# Nanobody substitutions against a Lachnospiraceae helix-turn-helix protein

A phenylalanine marked the site on this target, a DNA-binding helix-turn-helix protein from Lachnospiraceae. It sat on a helix, in a patch of nonpolar side chains bordered by acidic and basic ones. The binder was a 120-residue nanobody. All structures and effects on binding described here were computational judgments of a predicted interface, and none was measured.

Target sequence: MKKKYPVIDIKKTGQNIKHIMQMRRMTVKDVQEFLELSTPQSIYHWFDGRNLPTVDNLYALSELFRVPVDALIIGNREFEYGYLEGAAYQRVIIYYQKIMQLKAG

Starting nanobody: EVQLVESGGGLVQAGGSLRLSCAASGFTLSNAYMTWYRQAPGKEREWVAAIFASGSANYADSVKGRFTISRDNSKNTVYLQMNSLKPEDTAVYYCNVLRKRRGGGVFNYWGQGTQVTVSS

A model of the two together, with the target as the first chain:
């Protein structure tokens, strides 16, 4: 069987970033300053589903939110669907955070 | 060369206070996201508090109201004021810095840690 061609859902990806920011109580201004963006408009365009973040900004957001890039991007892959539906998503996040702990020294 | 040096730890009685410092060298804090973590023996490392360049600060529920994070960009330093200390606050405290790198990427640095011991 062939796997389904992966497609990014730009709108859901932006809403996911917005949701993470809300849960972490991070404002658009906070993230704008961290990413060194000249205006907040790029961030609002992510929320509205007009643009994706650049790969560079996704990588920086992954570090800021302490989640893998795959947890930021929402698409049509089967593992993303399964992870959002239950404990598998939580296990991926927990495992990633344990790896980040190895950097503490 | 980039370094983070934590200081201010020590032994203190329950109910006491300590102020931790995290001094950065080799780069400026600028728009950095500064975080304090702690790790008690046999436990996983725990997020404690964080502060953005804007001054926006967030705290773990277990320390909210007792700990205050602050930053002084002129001294390139982040502080954690810890009041009303409890034995449960005993841990090695680590400073973490995230900063957007000019030309792409992220600086992600950890200090070596400072021990805080709260006796009952």
């Amino acid at each position: 069987m062939k796997k389904k061609y992966p497609v990014i859902d730009i709108k859901k990806t932006g809403q996911n970033i917005k949701h993470i920011m809300q849960m972490r109580r991070m404002t658009v201004k906070d993230v704008q300053e961290f990413l060194e963006l000249s205006t907040p408009q790029s961030i609002y365009h992510w929320f509205d589903g007009r643009n994706l973040p650049t790969v560079d900004n996704l990588y920086a957001l992954s570090e800021l939110f302490r989640v893998p890039v795959d947890a930021l991007i929402i698409g049509n892959r089967e593992f993303e669907y399964g992870y959002l539906e239950g404990a598998a998503y939580q296990r991926v996040i927990i495992y990633y955070q344990k790896i980040m702990q190895l950097k503490a020294g | 060369e980039v370094q983070l040096v934590e200081s201010g730890g020590g032994l203190v009685q329950a109910g006491g206070s300590l102020r931790l410092s995290c001094a950065a060298s080799g780069f400026t804090l600028s728009n950095a996201y500064m975080t304090w973590y702690r790790q008690a023996p046999g436990k996983e490392r725990e997020w404690v508090a964080a502060i953005f360049a804007s001054g926006s600060a967030n705290y773990a529920d277990s320390v909210k109201g007792r700990f205050t994070i602050s930053r002084d960009n002129s001294k390139n330093t982040v502080y954690l004021q810890m009041n009303s200390l409890k034995p449960e606050d005993t841990a090695v405290y680590y400073c973490n810095v995230l900063r957007k790198r000019r030309g792409g990427g992220v600086f992600n640095y950890w200090g070596q840690g400072t021990q805080v011991t709260v006796s009952s």

Numbering runs sequentially along each chain and follows no antibody scheme.

In the starting model, the binder's Y33, F52 and L98 lay against the patch formed by target M26, F34 and L64. The binder's S54 and S56 hydrogen-bonded to target D30, while its CDR3 reached target A60 and E63. Each trial was built on the running best and compared with it.

## 1. R99Y

R99Y put an aromatic ring in place of a charge in CDR3, and the modelled interface deteriorated. Both side chains only grazed target F34. Elsewhere, the binder's N31 left target E33 and hydrogen-bonded to target E36 instead, so the cost may have been indirect. The starting design remained the running best.

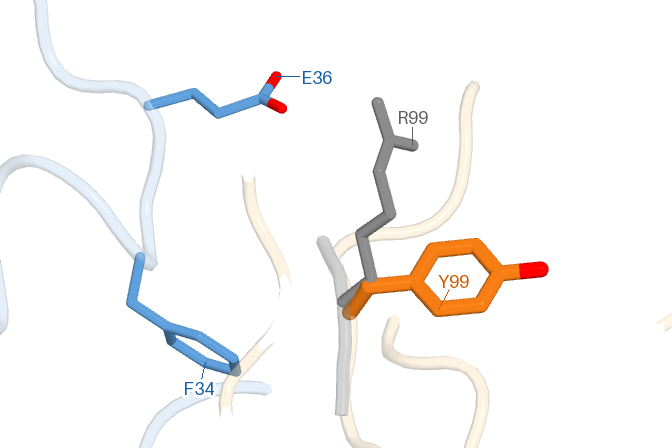
Binder R99Y near target F34 and E36, with the old side chain gray, the new one orange and target residues blue. Here and below, any dashes link polar atoms that lie close in one sampled model; the description keeps to bonds found in a majority of the models.

## 2. K100M

With K100M in CDR3, the modelled interface deteriorated sharply. The lysine had rested against target L35, E36 and A60, whereas the variant could not be placed reliably. Methionine offers a similarly flexible chain without the amine, which suggested that the charge mattered on this acidic stretch. K100 was kept.

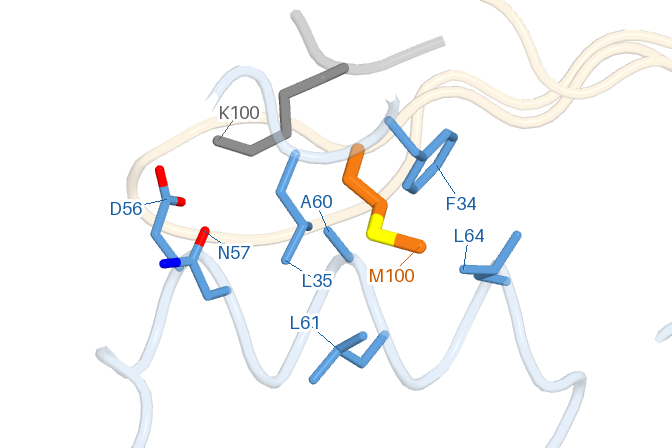
Binder K100M, laid onto the earlier design's pose, with target F34, L35, D56, N57, A60, L61 and L64.

## 3. N31H and F52N

N31H in CDR1 was paired with F52N in CDR2, and the modelled interface deteriorated. Histidine preserved the hydrogen bond to the backbone of target E33 but leaned on target E36. Asparagine hydrogen-bonded to target D30 while giving up the phenylalanine's contacts with target M26 and L64. Lost nonpolar contact was a plausible cause, though the two effects could not be separated. Neither substitution was kept.

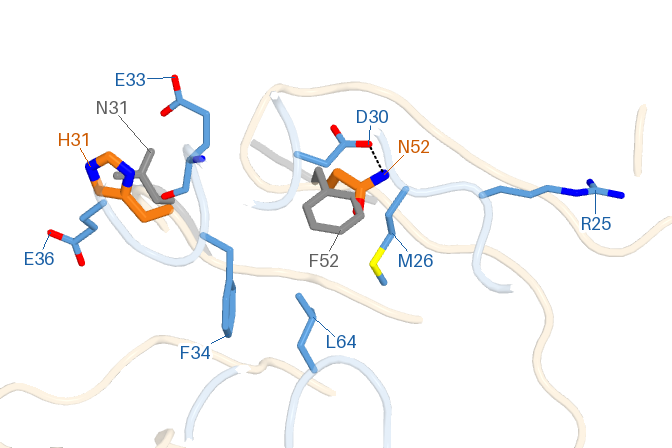
Binder F52N and N31H with target R25, M26, D30, E33, F34, E36 and L64.

## 4. S56G and R99I

Combining S56G in CDR2 with R99I in CDR3 made the modelled interface deteriorate badly. No dependable binding arrangement was predicted. Glycine removed the hydroxyl that had bonded to target D30, and isoleucine replaced an arginine that only brushed target F34. Either could have been responsible, and both were discarded.

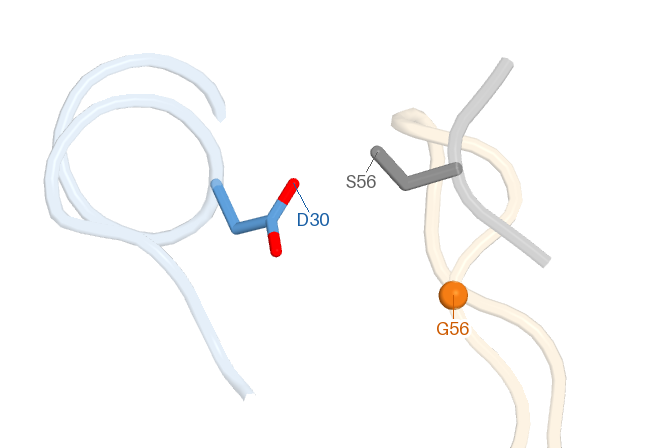
Binder S56G beside target D30.

## 5. S56T and N108R

S56T in CDR2 came with N108R in CDR3, and the modelled interface improved. Threonine retained the hydrogen bond to target D30 and also rested against that residue, presumably helped by its extra methyl group. Asparagine had hydrogen-bonded to target E63, whereas arginine formed a salt bridge with it and bonded to its backbone. This trial alone could not divide the credit. The pair entered the running best.

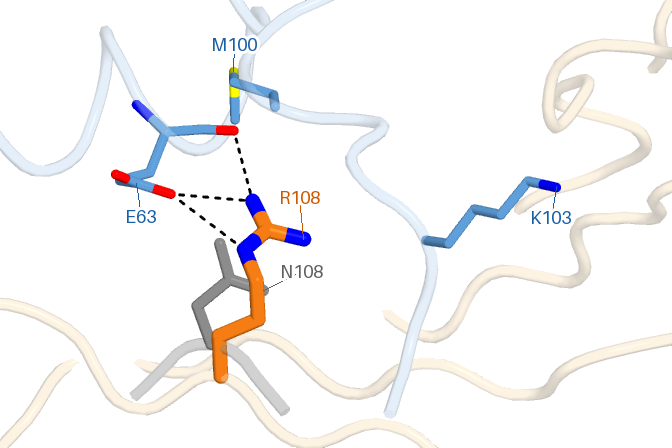
Binder N108R with target E63, M100 and K103.

## 6. R108H

R108H followed, and the modelled interface deteriorated steeply. Histidine still hydrogen-bonded to target E63, but the salt bridge and backbone bond were gone. Being shorter and mostly uncharged at neutral pH, it was probably a poorer partner for the carboxylate. New contact between binder V106 and target F34 did not compensate, and R108 stayed.

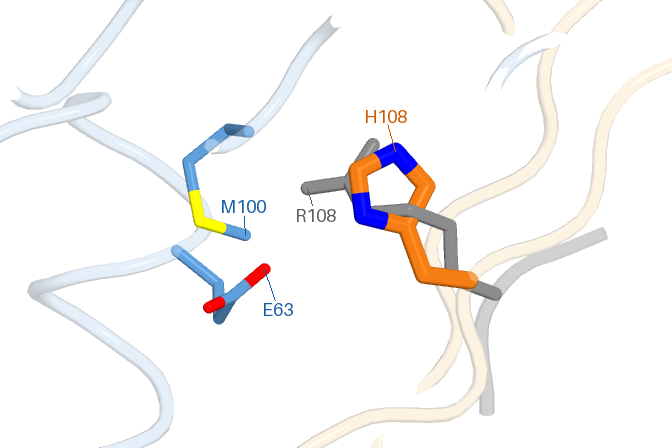
Binder R108H with target E63 and M100.

## 7. N58E

N58E added a negative charge to CDR2, and the modelled interface improved. Asparagine had made only glancing contact with target R24 and R25, while glutamate formed a salt bridge with R24. The binder's Y33 also gained a hydrogen bond to that arginine, and binder K64 no longer sat near the like-charged target R25. In the framework, W47 met target R66 and the backbone of R45 bonded to target Q97.

Better charge matching at this basic edge was the likely explanation. E58 joined T56 and R108 in the running best.

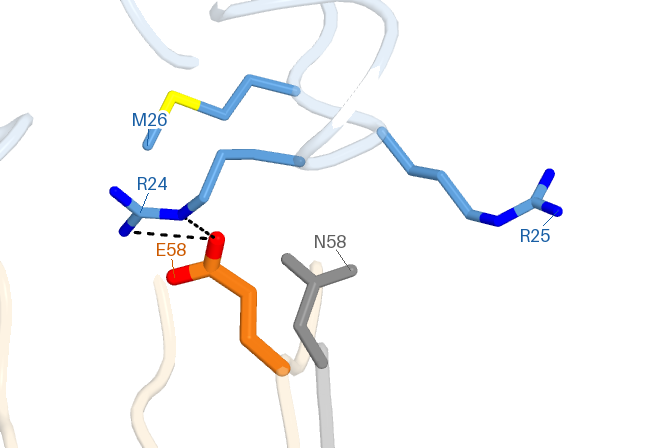
Binder N58E with target R24, R25 and M26.

## 8. F52M

After F52M in CDR2, the modelled interface deteriorated greatly. Methionine still touched target D30 and L64 but lost target M26. The binder's T56 also lost its close fit against D30, and its N31 no longer bonded to the backbone of target E33. A flexible chain apparently could not fill the space as the flat ring had, so F52 was retained.

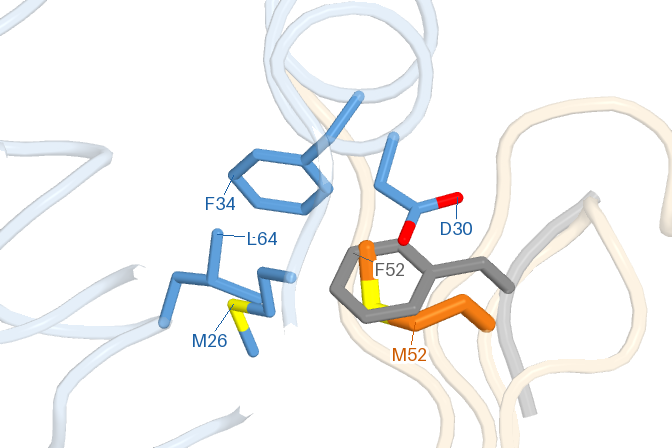
Binder F52M with target M26, D30, F34 and L64.

## 9. K100W

K100W brought a bulky ring into CDR3, and the modelled interface deteriorated severely. In the running best, the lysine now formed a salt bridge with target D56 and hydrogen bonds to target N57 and the backbone of target L35. Tryptophan lay against target F34, L35, D56 and A60 but made none of those bonds. As with methionine, nonpolar surface seemed no replacement for the amine. K100 stayed.

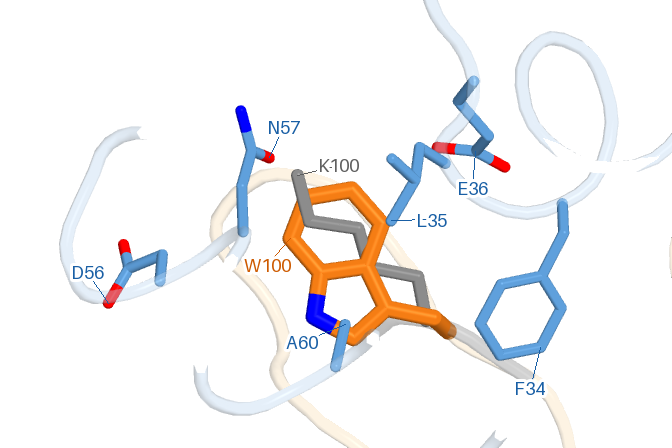
Binder K100W with target F34, L35, E36, D56, N57 and A60.

## 10. R108N

R108N restored the original CDR3 residue, and the modelled interface deteriorated. The salt bridge to target E63 became a hydrogen bond, and binder E44 lost its salt bridge to target K98. This isolated reversal supported a contribution from the arginine, which was kept. The contacts did not explain why histidine had cost more in trial 6.

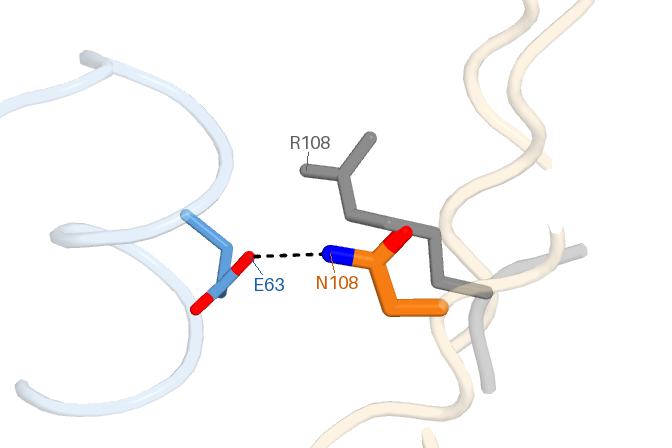
Binder R108N beside target E63.

## 11. Y33G

Y33G removed a CDR1 side chain, and the modelled interface deteriorated drastically. Tyrosine had covered target F34 and L64 while hydrogen-bonding to target R24. With glycine, the prediction settled on no trustworthy complex. The tyrosine probably suited this spot because it served both the nonpolar patch and its polar rim, and it remained in place.

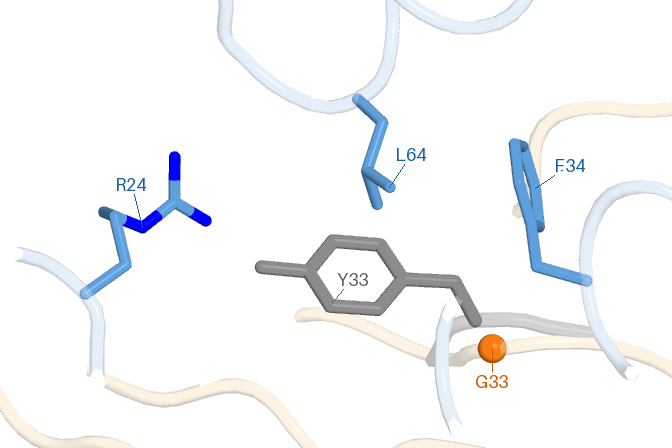
Binder Y33G, laid onto the earlier design's pose, with target R24, F34 and L64.

## 12. S54K and L98K

When S54K in CDR2 and L98K in CDR3 were made together, the modelled interface deteriorated heavily. The variant's placement was uncertain. Serine had hydrogen-bonded to target D30, and leucine had lain against target F34 and E63. Long charged chains may have crowded the first spot or been costly to bury at the second, but neither was tested alone. Both were dropped.

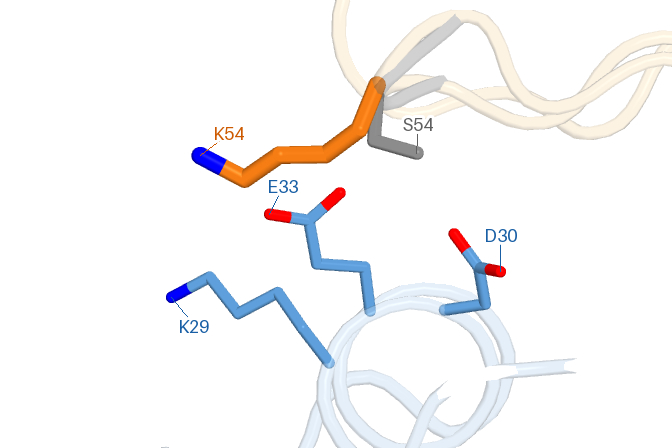
Binder S54K with target K29, D30 and E33.

## 13. T56S and R108N

T56S and R108N undid trial 5 while leaving E58, and the modelled interface deteriorated by a wide margin. Serine kept the hydrogen bond to target D30 without threonine's snug contact, and asparagine again lacked the salt bridge to target E63. The loss exceeded that from R108N alone, implying that threonine also contributed. The running best was unchanged.

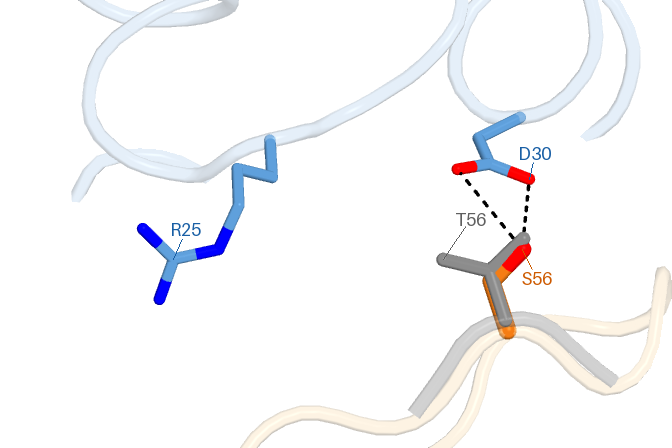
Binder T56S with target R25 and D30.

## 14. F52L

With F52L in CDR2, the modelled interface deteriorated sharply. Leucine touched target M26 and D30 but missed target L64, the reverse of methionine's shortfall. The binder's N31 and T56 again lost contacts. Hydrophobicity alone appeared insufficient without the ring's ability to span the patch, and the substitution was set aside.

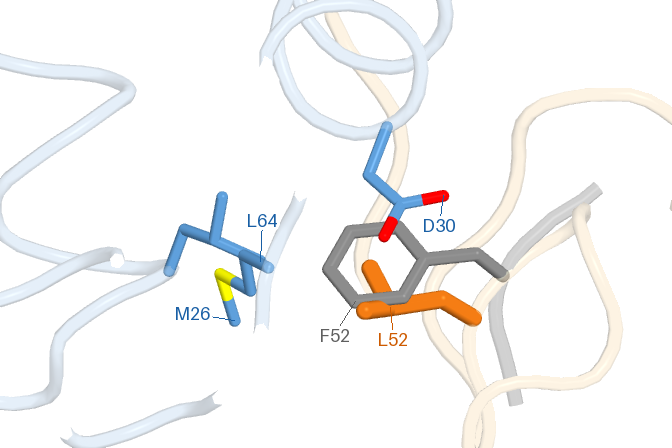
Binder F52L with target M26, D30 and L64.

## 15. F52Y and G105S

F52Y in CDR2 accompanied G105S in CDR3, and the modelled interface deteriorated greatly. Tyrosine bonded to the backbone of target R24 and still met target M26 and D30, but lost L64. Binder Y33 also came away from target F34. Serine made no persistent contact where glycine had skimmed target Y59. The added ring hydroxyl may have shifted the fit, although G105S could have shared the blame. Neither was carried forward.

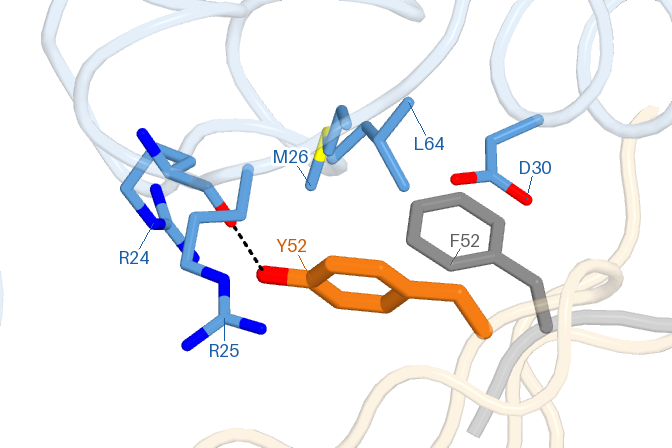
Binder F52Y with target R24, R25, M26, D30 and L64.

## 16. F52S

F52S placed a small polar residue in CDR2, and the modelled interface deteriorated badly. Like asparagine earlier, serine hydrogen-bonded to target D30 and lost target M26 and L64. Binder Y33 picked up contact with M26, but this apparently could not make up for the missing ring. F52 was kept.

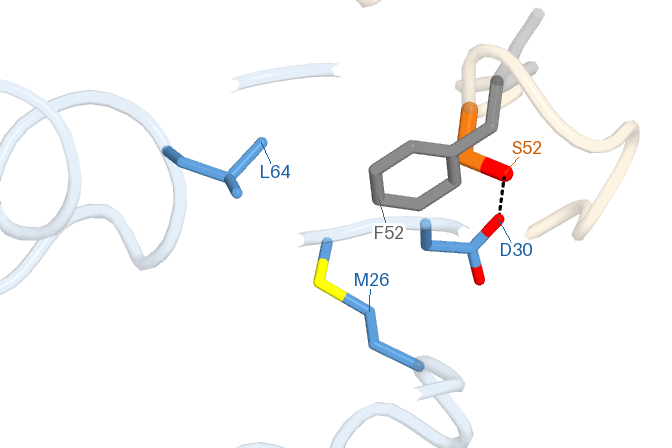
Binder F52S with target M26, D30 and L64.

## 17. G105N

G105N in CDR3 left the modelled interface essentially unchanged. Glycine had hardly met target Y59, and asparagine found no lasting partner. The binder's R102 backbone gained a bond to target E36 and its R108 a bond to the backbone of target E63, while its E44 lost the salt bridge to target K98. These shifts may have offset each other. The running best kept G105.

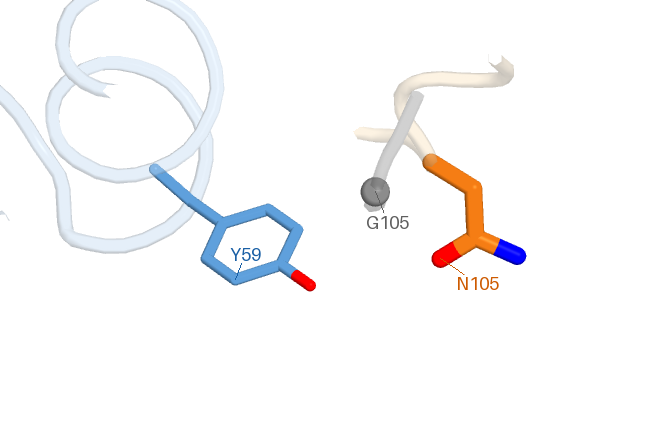
Binder G105N near target Y59.

## What the target wanted

The overall best design came from trial 7 and carried S56T, N58E and N108R. Its modelled interface was greatly improved over the start and was predicted with confidence.

Final nanobody: EVQLVESGGGLVQAGGSLRLSCAASGFTLSNAYMTWYRQAPGKEREWVAAIFASGTAEYADSVKGRFTISRDNSKNTVYLQMNSLKPEDTAVYYCNVLRKRRGGGVFRYWGQGTQVTVSS

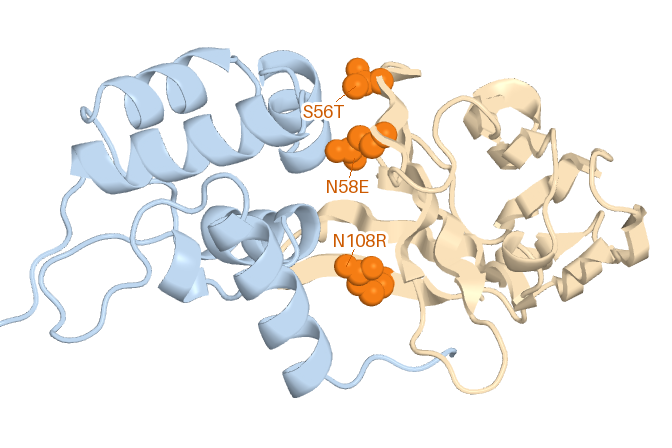
The whole final complex, with the target pale blue, the binder pale orange and the side chains that differ from the start as orange spheres.

The predictions favored aromatic cover for the nonpolar patch: binder F52 across target M26 and L64, and binder Y33 over target F34 and L64, with a hydrogen bond to target R24. Around that core they favored complementary charges, with binder E58 facing target R24, binder K100 facing target D56 and binder R108 facing target E63. At binder position 56, threonine was preferred to serine beside target D30.

The binder's S54 and L98 also contacted the target, but were only changed together. Its N31, V106 and framework residues E44, R45 and W47 completed the interface without being tested individually. Binder position 105 tolerated asparagine to no advantage.

The predictions argued against smaller or flexible replacements for F52, stripping Y33, or neutralizing K100 or R108. They also discouraged tyrosine at binder position 99, despite its marginal contact. On this surface, a new hydrogen bond or extra bulk was not predicted to repay the loss of a well-fitted ring or a salt bridge.